# Antibody Fv variants against a helix-turn-helix transcriptional regulator

Target, a helix-turn-helix transcriptional regulator: MKKKEDLPDCPVATTLQILGSKWKLFIIKDLLVRPWRFNELKNDLDGISQKVLTQSLRSMEEDGIIVRREIESRPPKIVEYALSPLGETLRPLIDEMRKWGNYYKTQVTK

Starting Fv, with heavy (HC) and light (LC) chains each numbered sequentially: VH: EVQLVQSGAEVKKPGASVKVSCKASGYDFTSSYIHWVRQAPGQGLEWIGGIFVPGSSPKYRRKFQGRVTMTADTSTSTVYMELSSLRSEDTAVYYCTRVNFKQVSFYFDYWGQGTLVTVSS VL: DVQVTQSPSSLSASVGDRVTITCRSSQSLKMINGINQLSWYLHKPGKAPQLLIYGASNLESGVPDRFSGSGSGTDFTLTISSLQPEDFATYYCLQSYVSPFTFGQGTKVEIK

The two are predicted to dock like this:
């Protein structure tokens, strides 16, 4: 978790510091649908390396926007990643990004 | 001071709908996150769902999906919870409550006074 | 779903007694950053629930310091160091690690 004094004064800059990777945004988009296992995310995120996915998930866990969820507690344990309660508040942001992206595409292709 | 003031008690027949209001004051409602919790007679507290006011973004507990709707009106600083297809087991006191995130710890810091909903034939 | 189980379901105590209530989770509630997503509430009939403890051990502003929370991971404890007349109520823990959020079944503290 980053401390308040370590965050930029500009709120948009704060958002970029927490989410400023296409991989983190794509992970959030997937997790808004459902929890995912590591290998599911790796297969869905075409072109991501295992190292980058591991680093992204670790960073997002440390910032408190995702958590690990146990599906099966008995061995072998099955673990998924899910949005934390804080991470779930990102849904409106992702929705607006999608809307604007679609708008941009319609303007460029016309 | 932060306050959550709920609408008054309701008596409904099975199959009807109820809409409970929760008016917030004393803080910035436009970035508010309001959840609903109920307690049936002789039972414990049960989480129903919540609404993140930015983008009117609701999340519901699975057992209520399809019967519950949560909405927000920023012009009146009010959140609504509507529960449809009422059954006798929906008889409960319904509370709205404010989410706080201090150091990303999620908890309910302020609660409305509760609204009794009675479902009887 | 994550389940939390309180113990005991009820207890009888006298003013001045030390009271301990436990909450056990079916999985760890500890985030990688060290925060435990567990909170404690007091509830009296006819009144709204009242927050006592957040993040397992943080006392809410305005709550008397006779209340304390401890524990981490799966095992948590609420302690009332010296029970007062106003403390006779039902107590609930809440896990907020992941949706759906779930309360313990409650612990009723009654006057002996």
């Amino acid at each position: 978790m980053k401390k308040k004094e370590d965050l930029p004064d500009c709120p948009v800059a704060t958002t970029l510091q927490i989410l400023g990777s296409k991989w983190k945004l794509f992970i959030i988009k997937d997790l808004l649908v459902r929890p995912w296992r590591f290998n599911e995310l790796k297969n869905d995120l075409d072109g991501i390396s295992q190292k980058v996915l591991t680093q992204s998930l670790r960073s997002m866990e440390e910032d408190g926007i995702i958590v690990r969820r146990e599906i099966e507690s008995r061995p072998p344990k099955i673990v998924e990643y899910a949005l934390s309660p804080l991470g779930e508040t990102l849904r409106p942001l992702i929705d607006e990004m999608r809307k604007w992206g679609n708008y941009y595409k319609t303007q460029v292709t016309k | 001071e932060v306050q959550l003031v709920q609408s008054g008690a309701e008596v409904k027949k099975p199959g009807a709908s109820v809409k409970v209001s929760c008016k917030a004051s004393g803080y910035d409602f436009t970035s508010s996150y309001i959840h609903w919790v109920r307690q049936a007679p002789g039972q414990g507290l049960e989480w129903i769902g919540g609404i993140f006011v930015p983008g009117s973004s609701p999340k519901y507990r699975r057992k209520f999906q399809g019967r519950v709707t949560m909405t927000a009106d920023t012009s009146t600083s009010t959140v609504y919870m509507e529960l449809s297809s009422l059954r006798s087991e929906d008889t409960a006191v319904y509370y709205c409550t404010r989410v706080n995130f201090k150091q990303v710890s999620f908890y309910f810091d302020y609660w409305g006074q509760g609204t009794l909903v009675t479902v009887s034939s | 779903d994550v389940q939390v189980t309180q113990s005991p379901s009820s207890l009888s105590a006298s003013v001045g007694d030390r009271v301990t209530i436990t909450c056990r989770s079916s999985q760890s509630l500890k985030m990688i950053n060290g925060i435990n997503q567990l909170s404690w509430y007091l509830h009296k009939p006819g009144k709204a629930p009242q927050l006592l403890i957040y993040g397992a051990s943080n006392l809410e502003s305005g709550v008397p310091d006779r209340f304390s929370g401890s524990g981490s991971g799966t095992d948590f404890t609420l302690t009332i160091s010296s029970l007062q007349p106003e403390d006779f109520a039902t107590y609930y823990c809440l896990q907020s690690y992941v949706s759906p959020f779930t309360f313990g079944q409650g612990t009723k503290v009654e006057i002996k």

All structures were computer models, and all effects on binding were predicted from them rather than measured.

1. The first candidate combined HC Ser31Gly and LC Ile32Lys. The serine had no stable contact, while the isoleucine lay against target Arg58, Glu61 and Glu62. With these mutations, predicted affinity fell, and the starting design remained the parent sequence. The glycine made no stable contact either, and the lysine packed only against Glu61, with its charge near Arg58. Repulsion was a plausible cause, although neither mutation was tested alone.

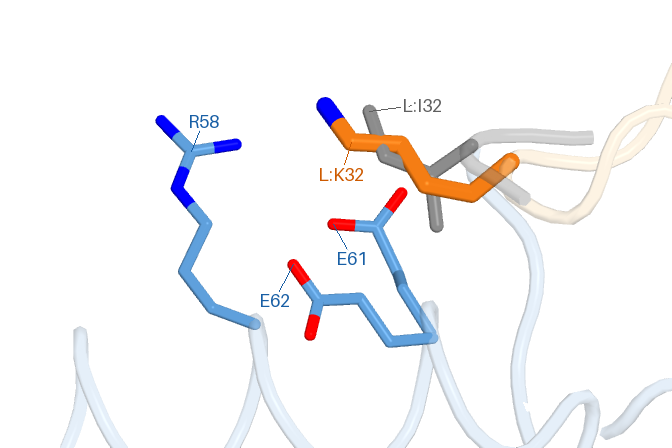
LC Ile32Lys beside target Arg58, Glu61 and Glu62, with the old side chain gray, the new one orange and target residues blue. Throughout, dashed lines are the polar contacts of just the one model drawn; the text goes by what most predictions agree on, which may be fewer bonds.

2. LC Ser96Phe enlarged a CDR-L3 residue that only grazed target Pro85. Set against the parent sequence, the candidate was indistinguishable in predicted binding and was not kept. The ring also only grazed Pro85, which suggested that extra hydrophobic bulk here found little target surface to cover.

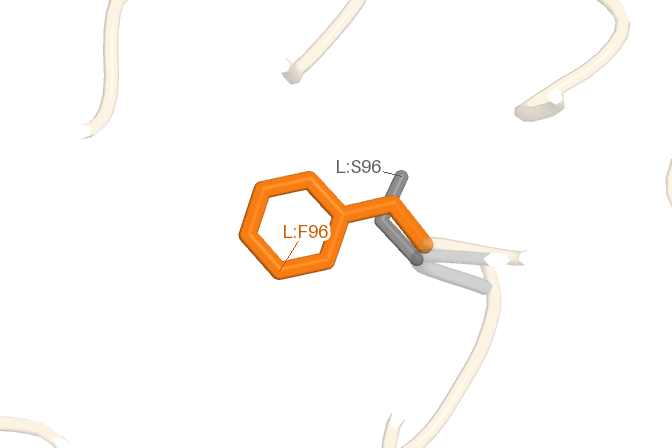
LC Ser96Phe, with no target residue near enough to be drawn.

3. HC Lys59Asp came with HC Val104Met. The lysine had formed a salt bridge with target Glu88, and the valine had touched target Met1 and Leu86. Modelled binding was on par with that of the parent sequence, which was retained. The aspartate made no lasting contact, while the methionine met target Gly64 and Leu86. Either the salt bridge contributed little or the new packing offset its loss.

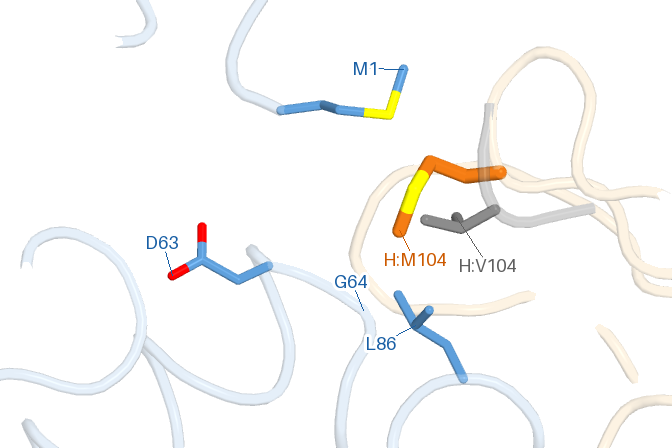
HC Val104Met with target Met1, Asp63, Gly64 and Leu86.

4. HC Tyr33Ser and HC Gly55Ser replaced a ring resting on target Thr89 and a glycine at the edge of target Pro92. The candidate's predicted grip was looser than before, and it was dropped. It could not be placed reliably on the target, so contacts offered no explanation. Losing the ring's packing or the glycine's backbone freedom could each have mattered.

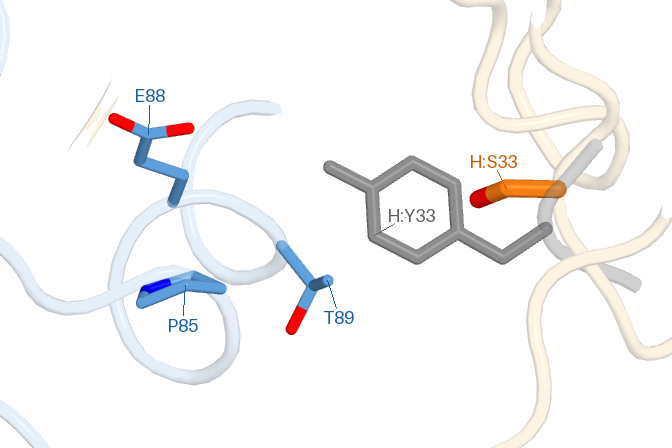
HC Tyr33Ser with target Pro85, Glu88 and Thr89.

5. LC Phe101Leu changed a CDR-L3 ring that packed against target Pro85. Predicted affinity rose sharply, and this candidate became the parent sequence. The leucine only brushed Pro85, but new hydrogen bonds joined HC Tyr33 to that proline's backbone and LC Ser99 to target Glu88. LC Asn33 also gained packing against target Glu62, while LC Ile32 lost target Arg58. The smaller side chain may have let the surrounding loops settle more favorably.

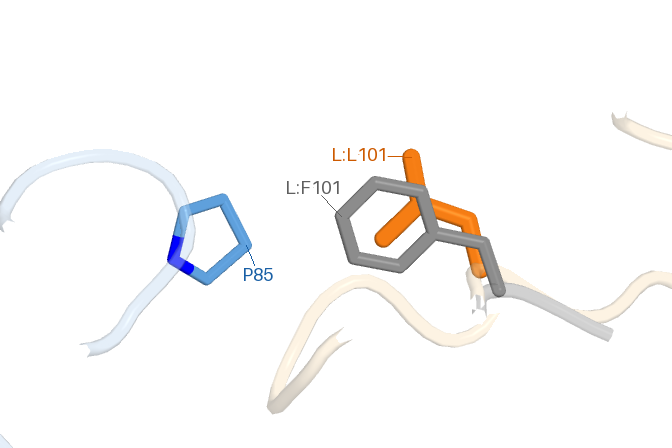
LC Phe101Leu with target Pro85.

6. HC Tyr33Val was paired with LC Asn33Asp. The tyrosine had touched target Thr89 and hydrogen-bonded to the Pro85 backbone; the asparagine had touched target Met1 and Glu62, bonding to the latter's backbone. Compared with the parent sequence, computed binding was about equal, and neither mutation was kept. The valine and aspartate merely skimmed Thr89 and Met1, respectively, so the original contacts appeared dispensable.

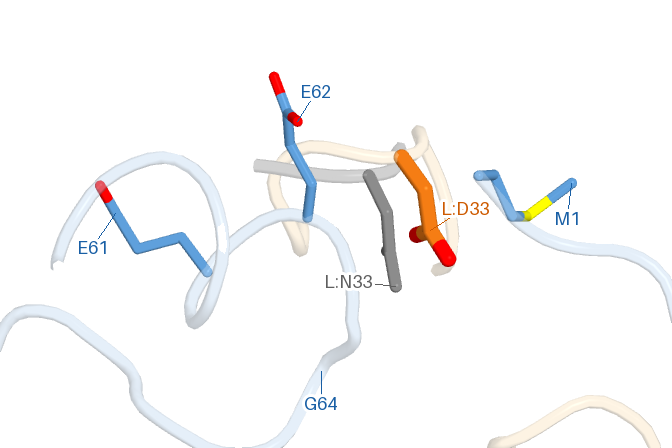
LC Asn33Asp with target Met1, Glu61, Glu62 and Gly64.

7. LC Ser99Trp replaced the serine that hydrogen-bonded to target Glu88. Predicted binding was far weaker than that of the parent sequence, and the mutation was discarded. No reliable arrangement of the complex emerged. The bulky indole probably could not fit where a small hydroxyl had sat.

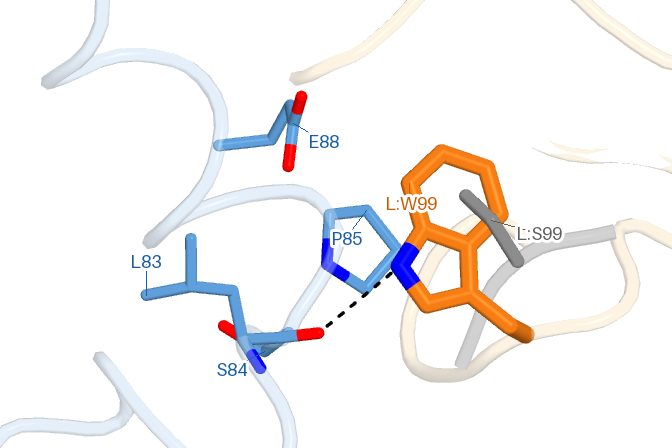
LC Ser99Trp with target Leu83, Ser84, Pro85 and Glu88.

8. LC Ile32Val accompanied LC Tyr97Gln. The isoleucine had contacted target Glu61 and Glu62, while the tyrosine had lain along target Val67 and Arg68 and hydrogen-bonded to the Arg68 backbone. The modelled grip loosened, so the parent sequence stood. Valine preserved both glutamate contacts, but glutamine kept only Val67. Reduced contact with this target strand was the likelier cause, though the pairing left that unproven.

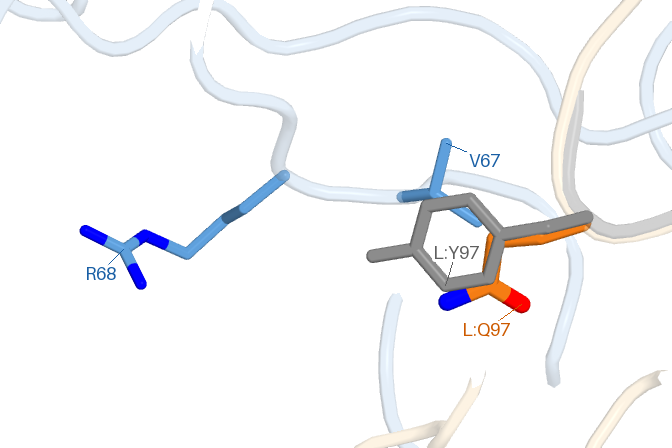
LC Tyr97Gln with target Val67 and Arg68.

9. HC Phe101Ile altered a CDR-H3 residue covering target Pro85 and Leu86. Predicted affinity stayed where it was, and the parent sequence was unchanged. Isoleucine held Leu86 but gave up Pro85, suggesting that an aliphatic group could serve this hydrophobic patch about as well as a ring.

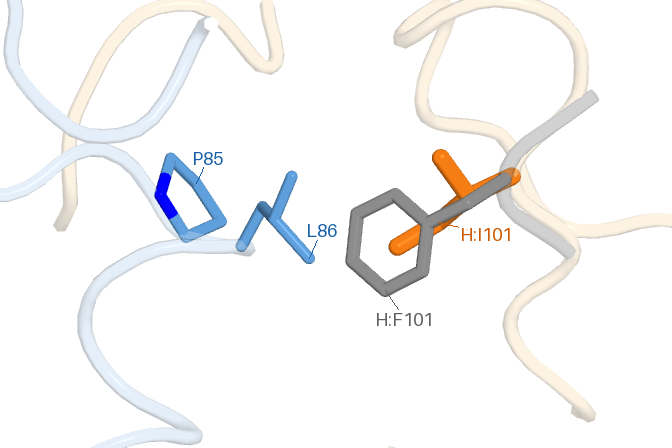
HC Phe101Ile with target Pro85 and Leu86.

10. LC Val98Phe enlarged a residue resting on target Val67. Against the parent sequence, predicted binding was markedly inferior, and the valine stayed. The ring reached target Arg69 as well as Val67, but LC Tyr97 lost its hydrogen bond to target Arg68, and LC Met31 and LC Asn33 lost packing against target Gly64 and Glu62, respectively. The added bulk seemed to gain its contact by displacing its neighbors.

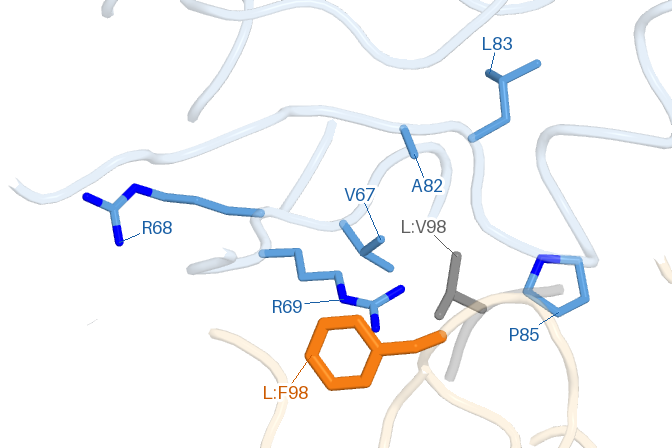
LC Val98Phe with target Val67, Arg68, Arg69, Ala82, Leu83 and Pro85.

11. LC Ile35Lys put a charge at a CDR-L1 position with no consistent target contact. Computed binding matched that of the parent sequence, and the mutation was not carried forward. The lysine reached target Met1, but touching a probably mobile chain end appeared to be worth little.

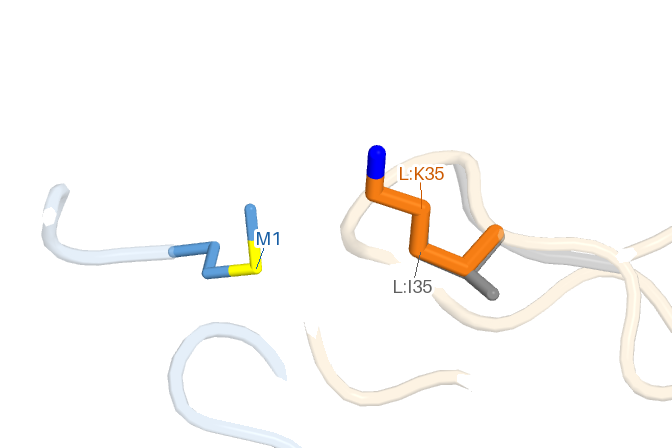
LC Ile35Lys with target Met1.

12. HC Phe52Trp expanded a CDR-H2 ring lying on the helical target residues Thr89 and Pro92. The predicted grip was no tighter or looser, so phenylalanine remained. Tryptophan kept both contacts and added a hydrogen bond to the Thr89 backbone, while HC Tyr33 lost its bond to target Pro85. Either large aromatic apparently covered this surface adequately.

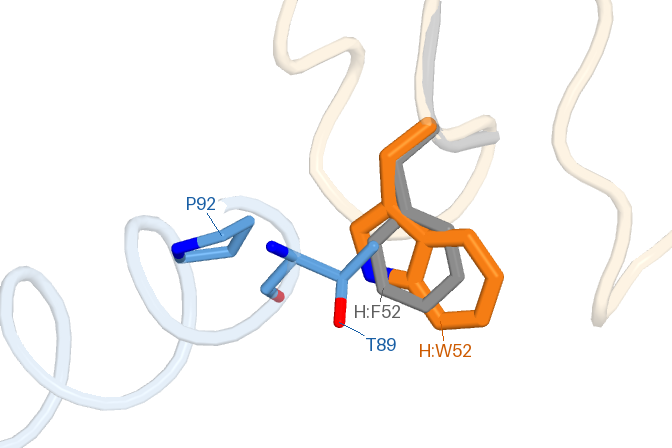
HC Phe52Trp with target Thr89 and Pro92.

13. HC Phe52Ser was combined with LC Gln27Tyr. The phenylalanine had covered target Thr89 and Pro92, and the glutamine had hydrogen-bonded to the backbone of target Glu70. With both mutations, expected affinity fell, and neither was adopted. Tyrosine preserved the bond and added packing against target Arg69 and Glu70, whereas serine scarcely reached Thr89 or Pro92. Uncovering the helix was the more likely cost, although it was not isolated.

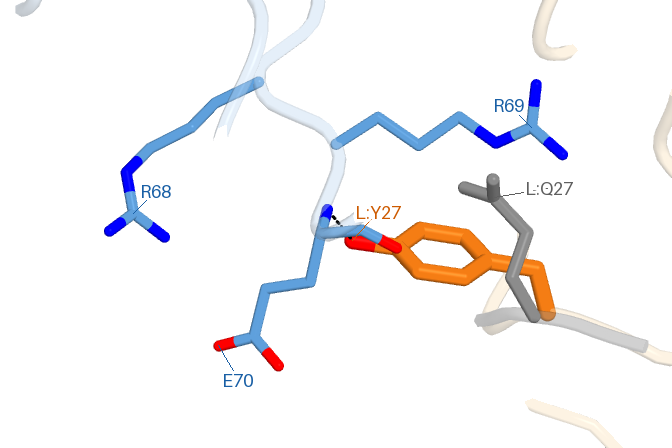
LC Gln27Tyr with target Arg68, Arg69 and Glu70.

14. HC Phe52His alone changed the same ring over target Thr89 and Pro92. Modelled binding was inferior to that of the parent sequence, which was kept. Histidine retained only Pro92. HC Tyr33 lost its hydrogen bond, but that had also happened with tryptophan at no net cost, so the smaller, more polar ring was the better explanation.

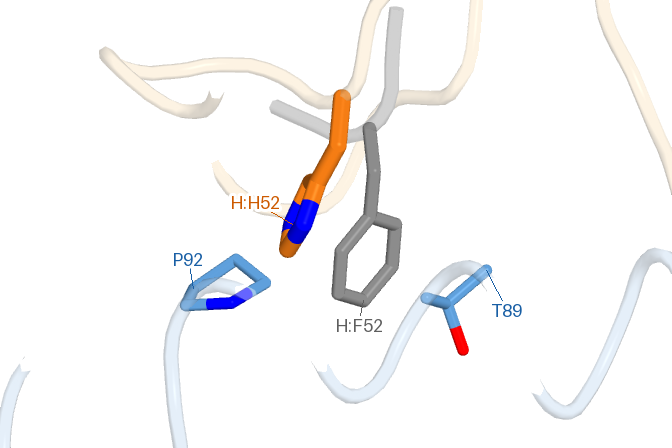
HC Phe52His with target Thr89 and Pro92.

15. LC Ser99Arg exchanged the hydroxyl bonded to target Glu88 for a long, positive side chain. Binding was predicted to be much weaker than that of the parent sequence, and serine was retained. Arginine formed a salt bridge with Glu88, but HC Lys59 lost its own and sat near the like charge of target Arg91, while HC Ser57 lost target Pro92. As with tryptophan here, a large residue probably crowded the site.

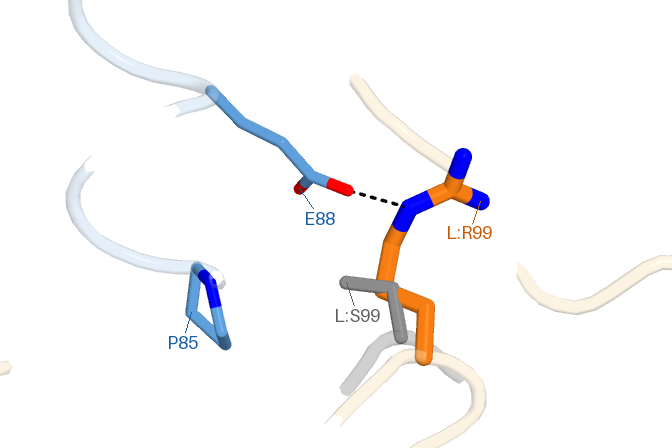
LC Ser99Arg with target Pro85 and Glu88.

16. HC Val99Phe and HC Val104Leu changed two CDR-H3 valines. The first had no stable contact, and the second only skirted target Asp63, Gly64 and Leu86. The predicted grip was tighter than before, and both mutations entered the parent sequence. The phenylalanine packed against target Pro85 and the leucine against target Met1. HC Phe101 also gained target Thr89, and HC Phe106 gained target Ser84 and Leu86. Broader nonpolar packing probably helped, though neither mutation could be credited alone.

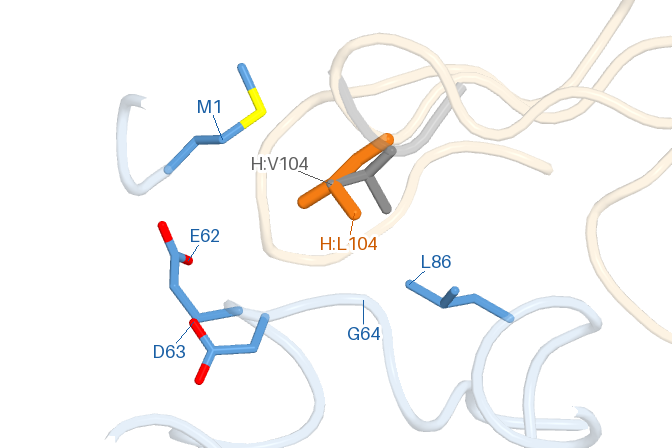
HC Val104Leu with target Met1, Glu62, Asp63, Gly64 and Leu86.

17. HC Phe99Tyr and HC Leu104Ile altered the residues now touching target Pro85 and Met1, respectively. Predicted affinity fell steeply, and the pair was rejected. Both contacts survived and isoleucine added target Leu86, but HC Phe106 lost target Ser84, and LC Asn33 lost its packing and hydrogen bond with target Glu62. These changes did not clearly explain so large a drop. A buried hydroxyl or a loop strained by β-branching was possible.

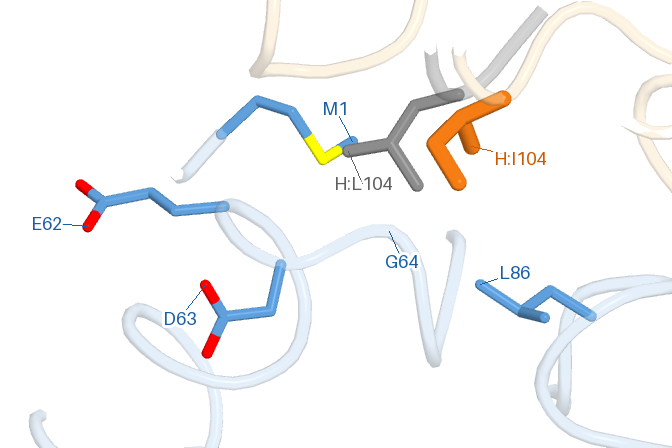
HC Leu104Ile with target Met1, Glu62, Asp63, Gly64 and Leu86.

The best design overall carried LC Phe101Leu, HC Val99Phe and HC Val104Leu. Its interface was modelled with confidence, and its predicted binding was far stronger than that of the starting design.

Final sequence: VH: EVQLVQSGAEVKKPGASVKVSCKASGYDFTSSYIHWVRQAPGQGLEWIGGIFVPGSSPKYRRKFQGRVTMTADTSTSTVYMELSSLRSEDTAVYYCTRFNFKQLSFYFDYWGQGTLVTVSS VL: DVQVTQSPSSLSASVGDRVTITCRSSQSLKMINGINQLSWYLHKPGKAPQLLIYGASNLESGVPDRFSGSGSGTDFTLTISSLQPEDFATYYCLQSYVSPLTFGQGTKVEIK

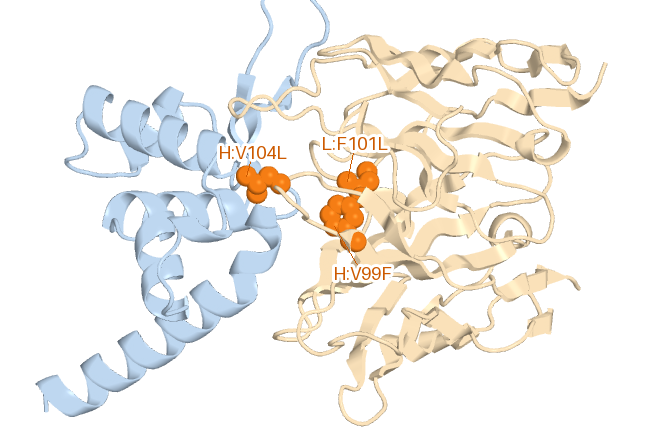
The whole final complex, with the target pale blue, the binder pale orange and side chains that differ from the start as orange spheres.

The predictions favored nonpolar cover over the target's Ser84 and Pro85 loop and the adjoining helix. Phenylalanines at HC positions 99, 101 and 106 supplied it, with isoleucine tolerated at HC 101 and leucine nearby at HC 104. HC 52 needed a large aromatic, phenylalanine or tryptophan, facing target Thr89 and Pro92. At LC 101, by contrast, leucine was strongly preferred to phenylalanine despite touching the target less.

Along the target strand, the models favored LC Tyr97, bonded to the backbone of target Arg68, and a compact LC Val98 against target Val67. They also favored a small LC Ser99 beside target Glu88 and, less certainly, an uncharged LC Ile32 near target Arg58. The clearest things to avoid were bulk at LC 98 or LC 99, even when it added contacts or a salt bridge, smaller polar residues at HC 52, and tyrosine at HC 99 combined with isoleucine at HC 104.